# Side-chain substitutions in a nanobody designed against an Ig-like domain

The target was an Ig-like domain-containing protein from Archelosauria: CLLRSRLQIFTDPSSRALLGSGALLKCRFDVGGAVDLSSLWVHWYLWEERIAQYNQGRGESQPRASVSEQELENGNASLSLSRVTVSDEGPYKCVVGYGTEQLQGQTTLRVLGKDRRSAQTFPGVN

The starting binder was a 122-residue nanobody (VHH): QVQLVESGGGSVQAGGSLRLSCAASGSTSGIRVTGWYRQAPGKQRELVAAILRSGSTNYADFVKGRFTISRDNAKNTVYLQMNSLKPEDTAVYYCKAVVALGYDLNDYEKYWGQGTQVTVSS

Co-folded model of the target and the binder:
């Protein structure tokens, strides 16, 4: 039986970031060898809407969001967000395709420090 | 608990313009994404444009700068300005909203409008 996929994907179920800081949404993948960028695509979704696409190692994303194109060769499709706001919270999905295979993983981003006057809020970044 | 009503469709000659409106009512404070989709006869429904609560926008490749999505929060209305229309833009255009139901961000629902017909004559 040849049902086992060579493609594997690794995400965290949840991610957290401080309001106003950066966030890194983990999405790593393994293709079982060297990554051939010509066979690779990576899409990111928030609330089931595509917010980034990278095909054959090149692409675009929403403002303040990026995937390191250089890191794709290293199996790293993680999404960086800068200056996160409350509106960035939500269920993110990383979809990785390689050749004829694709897999997906999800991570839900929570933004911390939304109420600086709460007992659990620390002074600092907003 | 969100209702979406599309308007602004109609017939236009190629090269013309239309502005579609999607008015949301009900429990609108939970809306996280509003988008426009279209479906031509015999084809699958496809994304045209979406706007996230953050204000970030996403456009399908075929839009190529011809359409602009925008939002008026005071009116709970999302617009799609369609310029330089082509016959291949002929379709039923649907508004979609993704609504968070509570504190659990994985707990959300999708709502669709009834659609508005856009017909572009050559």

The site comprised a stretch of strand and loop from target Leu46 to Gln53, together with Gln62, a patch from Ser87 to Pro91 and the strand from Thr108 to Arg110. The nanobody met it with all three complementarity-determining regions (CDRs) and framework Tyr37. Numbering is sequential along each chain and follows no antibody scheme.

Binding was never measured, and every structure and outcome described here was computed. Each step was compared with the parent sequence, meaning the best design up to that point.

## A100K

The A100K variant's affinity for the target was estimated to be far lower than that of the parent sequence. Binder Ala100, in CDR3, had rested against target Trp47, whereas the lysine variant could not be placed reliably. A long, charged side chain may have been hard to accommodate in this background, but no dependable contacts were available to test that idea. The substitution was not kept.

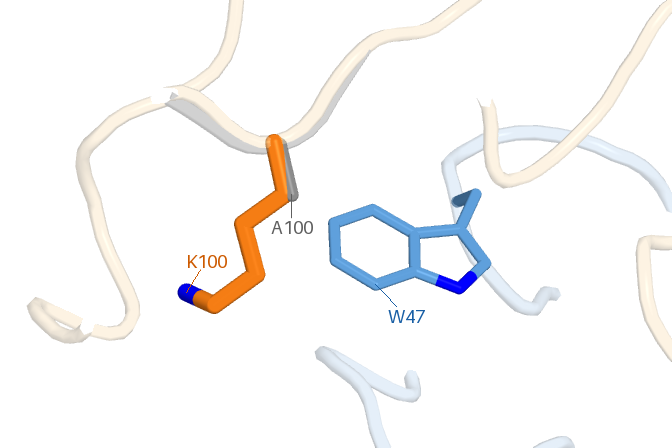
A100K beside target Trp47, with the variant laid onto the earlier pose, the old side chain in gray, the new one in orange and the target in blue. These views use one predicted model apiece and draw its polar contacts as dashes; the description keeps to bonds found in a majority of the models.

## R32D

With R32D, the binder was predicted to underperform the parent sequence by a wide margin, and the substitution was rejected. CDR1 Arg32 had lain against target Trp47, but the variant had no well-defined binding mode. Arginine offers an aromatic ring a long aliphatic stem and a flat cationic group, and the short, negative aspartate probably replaced neither.

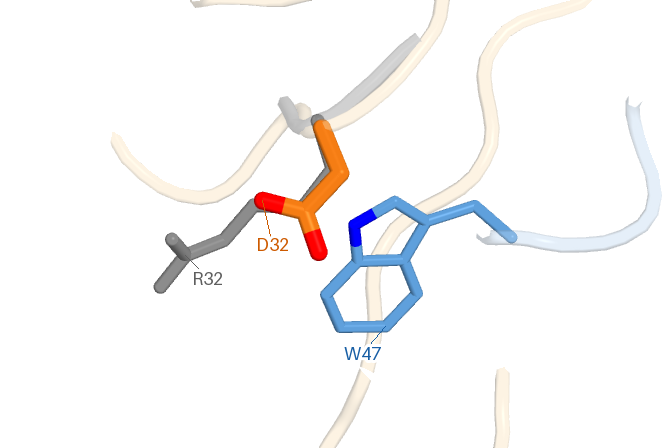
R32D near target Trp47, with the variant superposed on the earlier pose.

## Y108V

Modelled binding deteriorated sharply after Y108V, which was discarded. Tyr108 of CDR3 had contacted target Trp47, Glu48 and Pro91 and formed a hydrogen bond to Glu48. With valine, the placement of the binder became uncertain. Valine lacks both the broad ring and the hydroxyl, so either loss may have contributed.

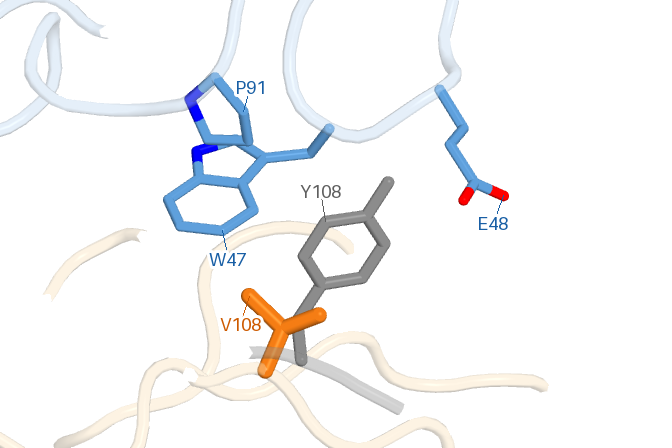
Y108V with target Trp47, Glu48 and Pro91.

## R53I

The R53I variant's predicted affinity increased, and it became the parent sequence. At this CDR2 position, isoleucine lay against target Ser87 just as arginine had, while binder Ser56 gained a hydrogen bond to target Gln62. A compact, branched, uncharged side chain may have seated the loop more favorably.

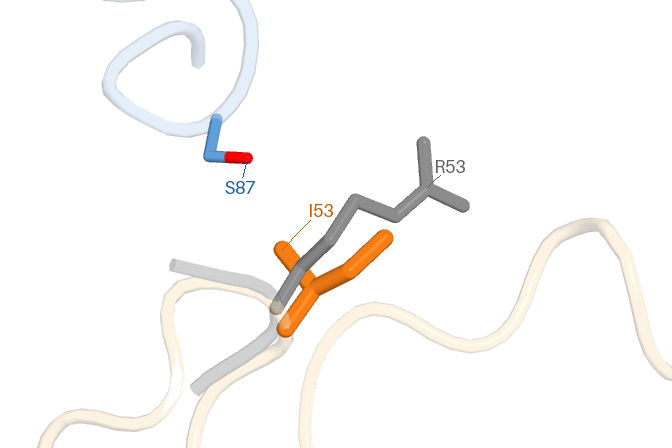
R53I beside target Ser87.

## Y103R

The affinity of the Y103R variant was estimated to be close to that of the parent sequence, which was retained. CDR3 Tyr103 had leaned on target Arg110 and hydrogen-bonded to it through the backbone, whereas Arg103 made no persistent target contact. That this cost so little suggested that the tyrosine's interactions were dispensable.

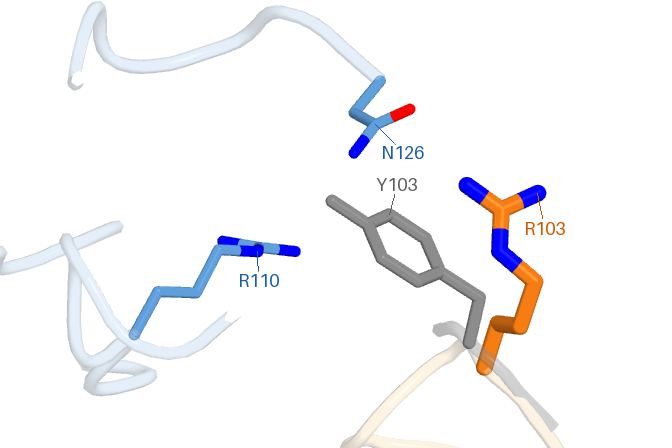
Y103R with target Arg110 and Asn126.

## K110D

The K110D binder was predicted to fall far short of the parent sequence and was set aside. Binder Lys110, in CDR3, had formed a salt bridge with target Glu48, and the variant yielded no trustworthy complex. Reversing the charge presumably exchanged attraction for repulsion at this acidic part of the target.

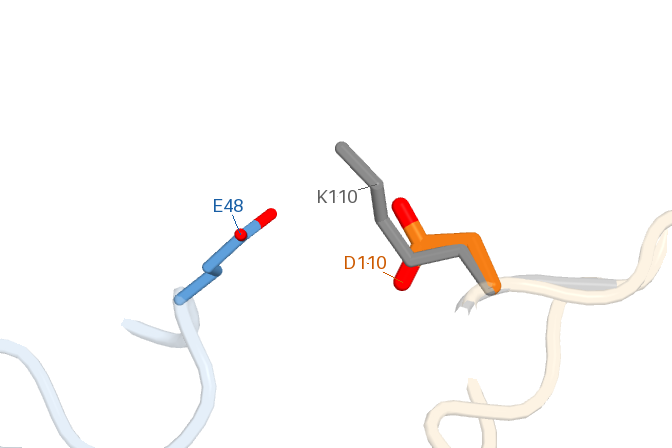
K110D near target Glu48, with the variant superposed on the earlier pose.

## D104T

Computed binding deteriorated after D104T, so the aspartate stayed. CDR3 Asp104 had only grazed target Arg110, and threonine brushed Arg110 and Phe122 just as lightly. The neighboring binder Leu105, however, lost its contact with target Trp47. The aspartate may have helped to shape the loop, or offered a favorable charge near Arg110.

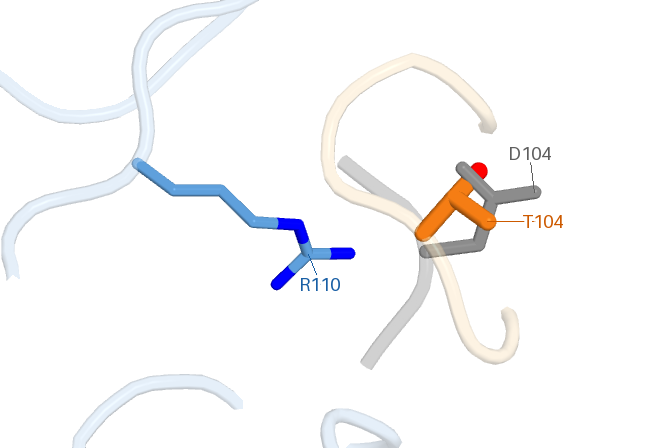
D104T beside target Arg110.

## L52G

The L52G variant's predicted affinity decreased steeply, and it was not pursued. CDR2 Leu52 had made a hydrophobic contact with target Leu46, and with glycine no reliable arrangement of the two proteins emerged. Removing the side chain probably left nonpolar surface uncovered and may also have loosened the loop.

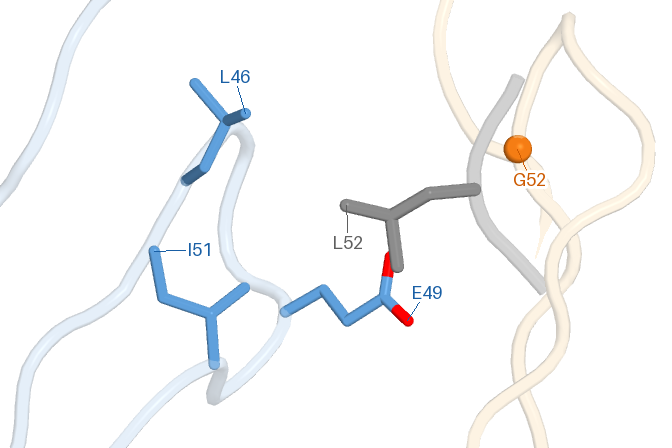
L52G with target Leu46, Glu49 and Ile51.

## T57A

The T57A variant was estimated to bind about as well as the parent sequence and did not replace it. The backbone hydrogen bond between CDR2 Thr57 and target Gln62 gave way to a marginal contact from alanine. Neither that bond nor the threonine side chain appeared to contribute much.

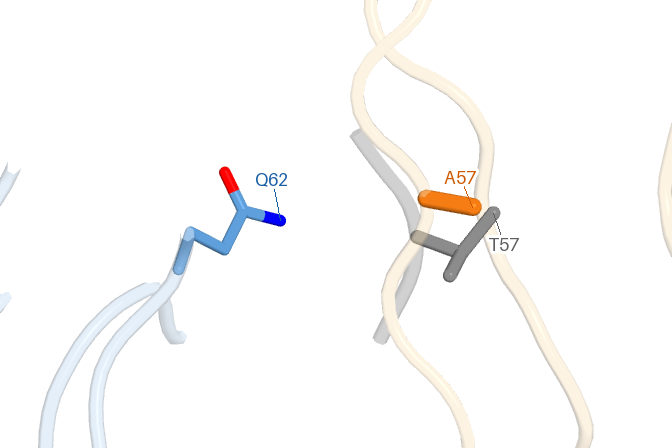
T57A beside target Gln62.

## S56G+A100K

With S56G+A100K, the binder was predicted to outperform the parent sequence, and both substitutions were carried forward. In CDR2, Ser56 had contacted and hydrogen-bonded to target Gln62, which glycine scarcely reached. In CDR3, Lys100 lay against target Trp47, as alanine had.

These contacts did not explain the gain, and neither substitution could be credited alone. A100K had fared very poorly in the starting design, so its effect seemed to depend on context, which now included both Ile53 and Gly56.

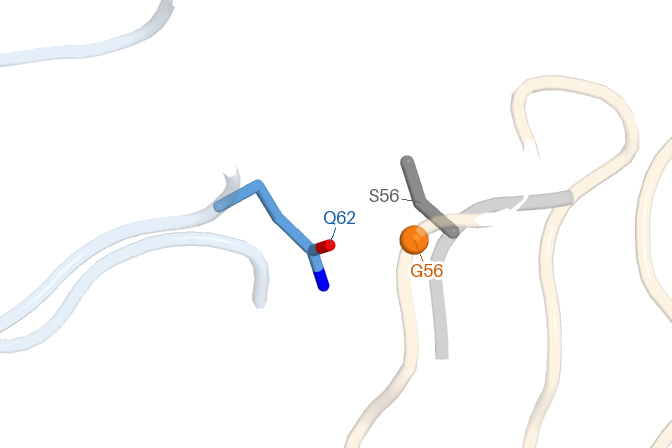
S56G beside target Gln62.

## L105A

Modelled binding deteriorated greatly after L105A, and the leucine was kept. This CDR3 side chain had spanned target Trp47, Glu89, Gly90, Thr108 and Arg110, while alanine reached only Gly90. Leucine appeared to fill a hollow between these segments that a methyl group left largely empty.

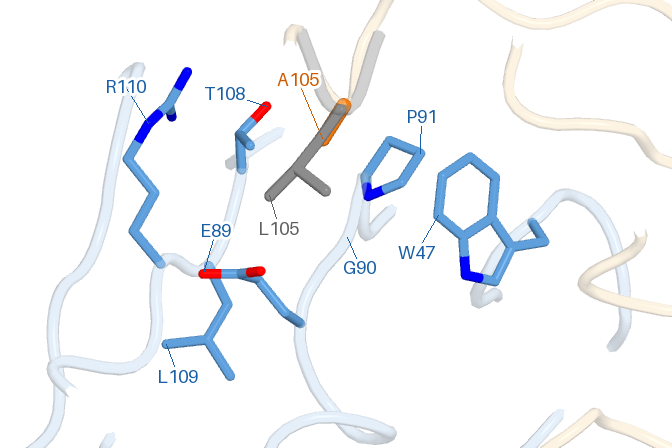
L105A with target Trp47, Glu89 to Pro91 and Thr108 to Arg110.

## I53S

The I53S variant's computed affinity decreased sharply, and it was rejected. Binder Ile53 had sat firmly against target Ser87, but serine made only a glancing contact. A small polar residue probably lacked the bulk to cover this spot.

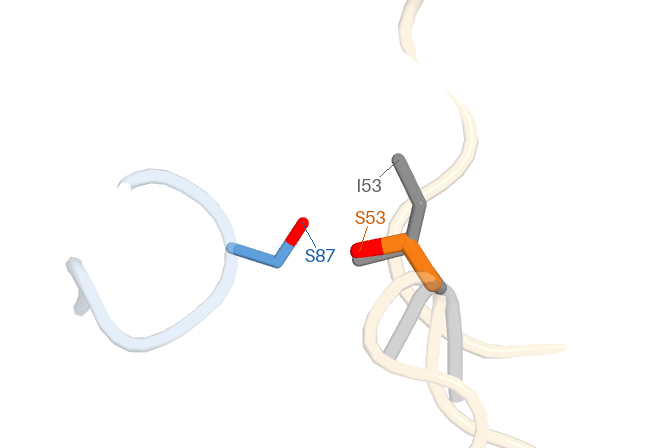
I53S beside target Ser87.

## I53R

The affinity of the I53R variant was estimated to be far lower than that of the parent sequence, so isoleucine remained. Restoring the original arginine in place of the isoleucine that contacted target Ser87 left the binder without a dependable position, suggesting that bulk alone was insufficient. This variant and the single A100K variant both combined binder Arg53 with Lys100, and both were poorly placed. The two cationic residues may have been incompatible, although no contact demonstrated this.

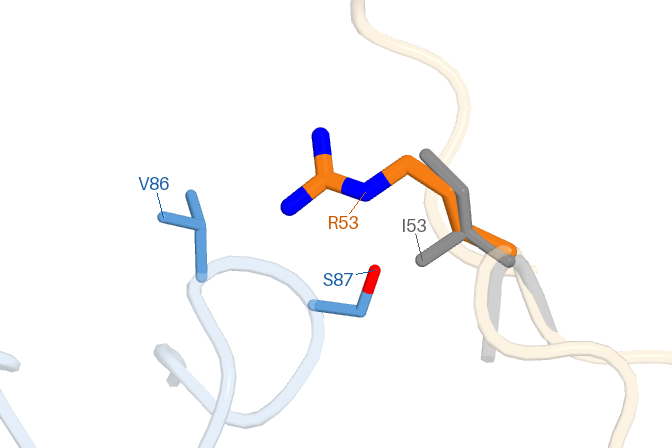
I53R near target Val86 and Ser87, with the variant superposed on the earlier pose.

## S54K

The S54K binder was predicted to underperform the parent sequence and was dropped. CDR2 Ser54 had only skimmed target Ser87. Lysine formed a salt bridge with target Asp88 but also approached the like charge of Arg64. Binder Asn106 gained packing against target Thr108, while binder Ile53 lost its contact with Ser87. The repulsion and the lost contact apparently outweighed the gains.

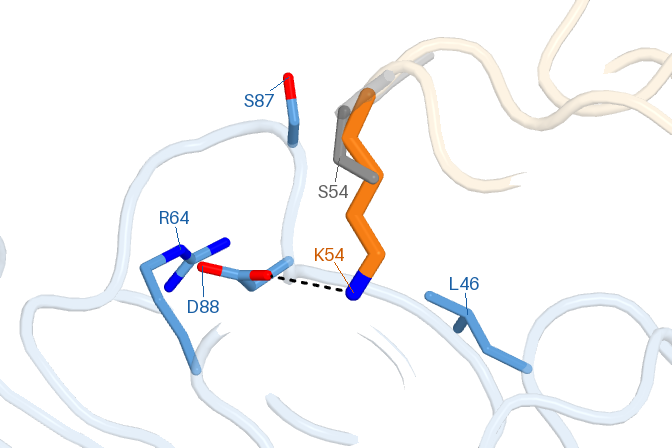
S54K with target Leu46, Arg64, Ser87 and Asp88.

## S54Y

Predicted binding deteriorated severely after S54Y, leaving the parent sequence unchanged. Tyrosine pressed against target Ser87 where serine had hardly reached it, and binder Tyr103 gained packing against target Arg110, but binder Ile53 again lost Ser87. Since both larger residues at position 54 removed that contact, the small serine probably mattered by leaving room for its neighbor.

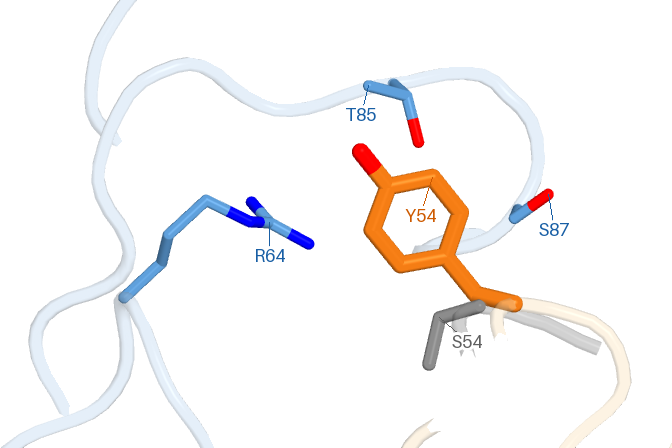
S54Y with target Arg64, Thr85 and Ser87.

## L105H

The L105H variant's modelled affinity decreased greatly, and it was discarded. Histidine retained leucine's contacts with target Glu89, Gly90 and Thr108 but lost Trp47 and Arg110. Elsewhere, binder Asn58 gained a hydrogen bond to the backbone of target Arg50, and binder Asp61 came unfavorably close to target Glu60. Together with the alanine result, this suggested that the hollow needed leucine's shape and hydrophobicity, which a flat, polar ring did not supply.

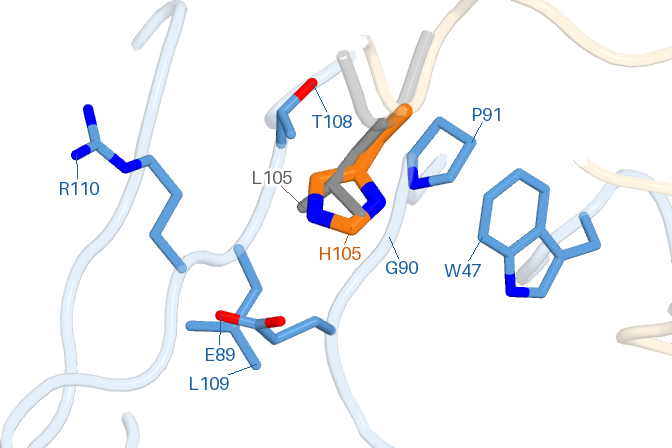
L105H with target Trp47, Glu89 to Pro91 and Thr108 to Arg110.

## L52F

The affinity of the L52F variant was estimated to be higher than that of the parent sequence, and the substitution was adopted. Where binder Leu52 had contacted only target Leu46, phenylalanine also reached Glu49, Ile51 and Gln62. Binder Asn58 gained a hydrogen bond to the backbone of target Arg50, and binder Tyr103 and Lys110 gained packing against target Arg110 and Glu48, respectively. The progression from glycine through leucine to phenylalanine suggested a space that rewarded fuller nonpolar coverage.

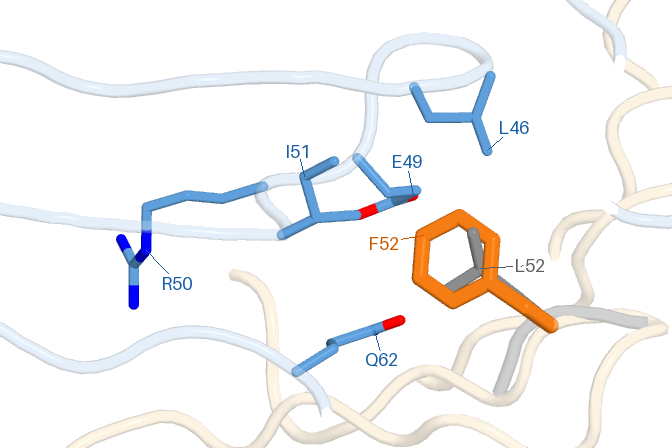
L52F with target Leu46, Glu49, Arg50, Ile51 and Gln62.

## The resulting design

The best design carried L52F+R53I+S56G+A100K. It was predicted to bind far better than the starting nanobody, and its interface was modelled with confidence.

Its sequence was: QVQLVESGGGSVQAGGSLRLSCAASGSTSGIRVTGWYRQAPGKQRELVAAIFISGGTNYADFVKGRFTISRDNAKNTVYLQMNSLKPEDTAVYYCKAVVKLGYDLNDYEKYWGQGTQVTVSS

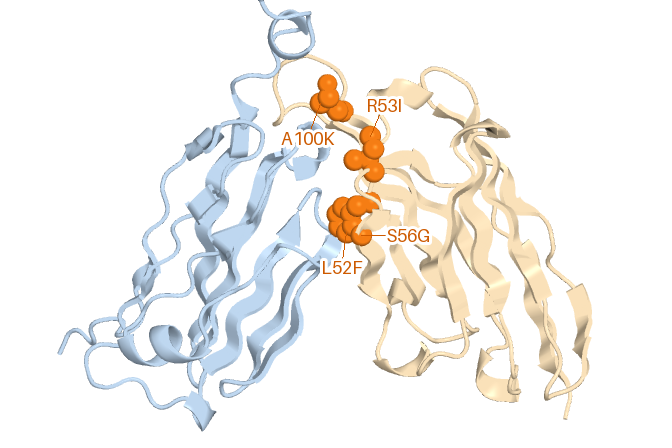
The whole final complex, with the target in pale blue, the binder in pale orange and the side chains that differ from the start as orange spheres.

## What the target wants from a binder

The predictions favored a binder that surrounded target Trp47 and complemented the adjacent glutamates. Binder Arg32, Val33, Val98, Lys100, Leu105 and Tyr108 all contacted the tryptophan. Among those tested, the results supported a long cationic side chain at 32, a bulky aliphatic one at 105 and an aromatic one able to hydrogen-bond at 108. Binder Lys110 paired with target Glu48, while Lys96 and Tyr37 engaged Glu49, although these last two were never varied.

In CDR2, the predictions favored a large hydrophobic ring at 52, a branched nonpolar residue at 53 and a small residue at 54. Binder positions 57 and 103 tolerated the substitutions tried, and Lys100 was favorable only as part of a pair with Gly56 on the Ile53 background. The changes to avoid were acidic residues at 32 or 110, smaller side chains at 52, 53, 105 or 108, histidine at 105, threonine at 104, bulk at 54 and, tentatively, Arg53 combined with Lys100.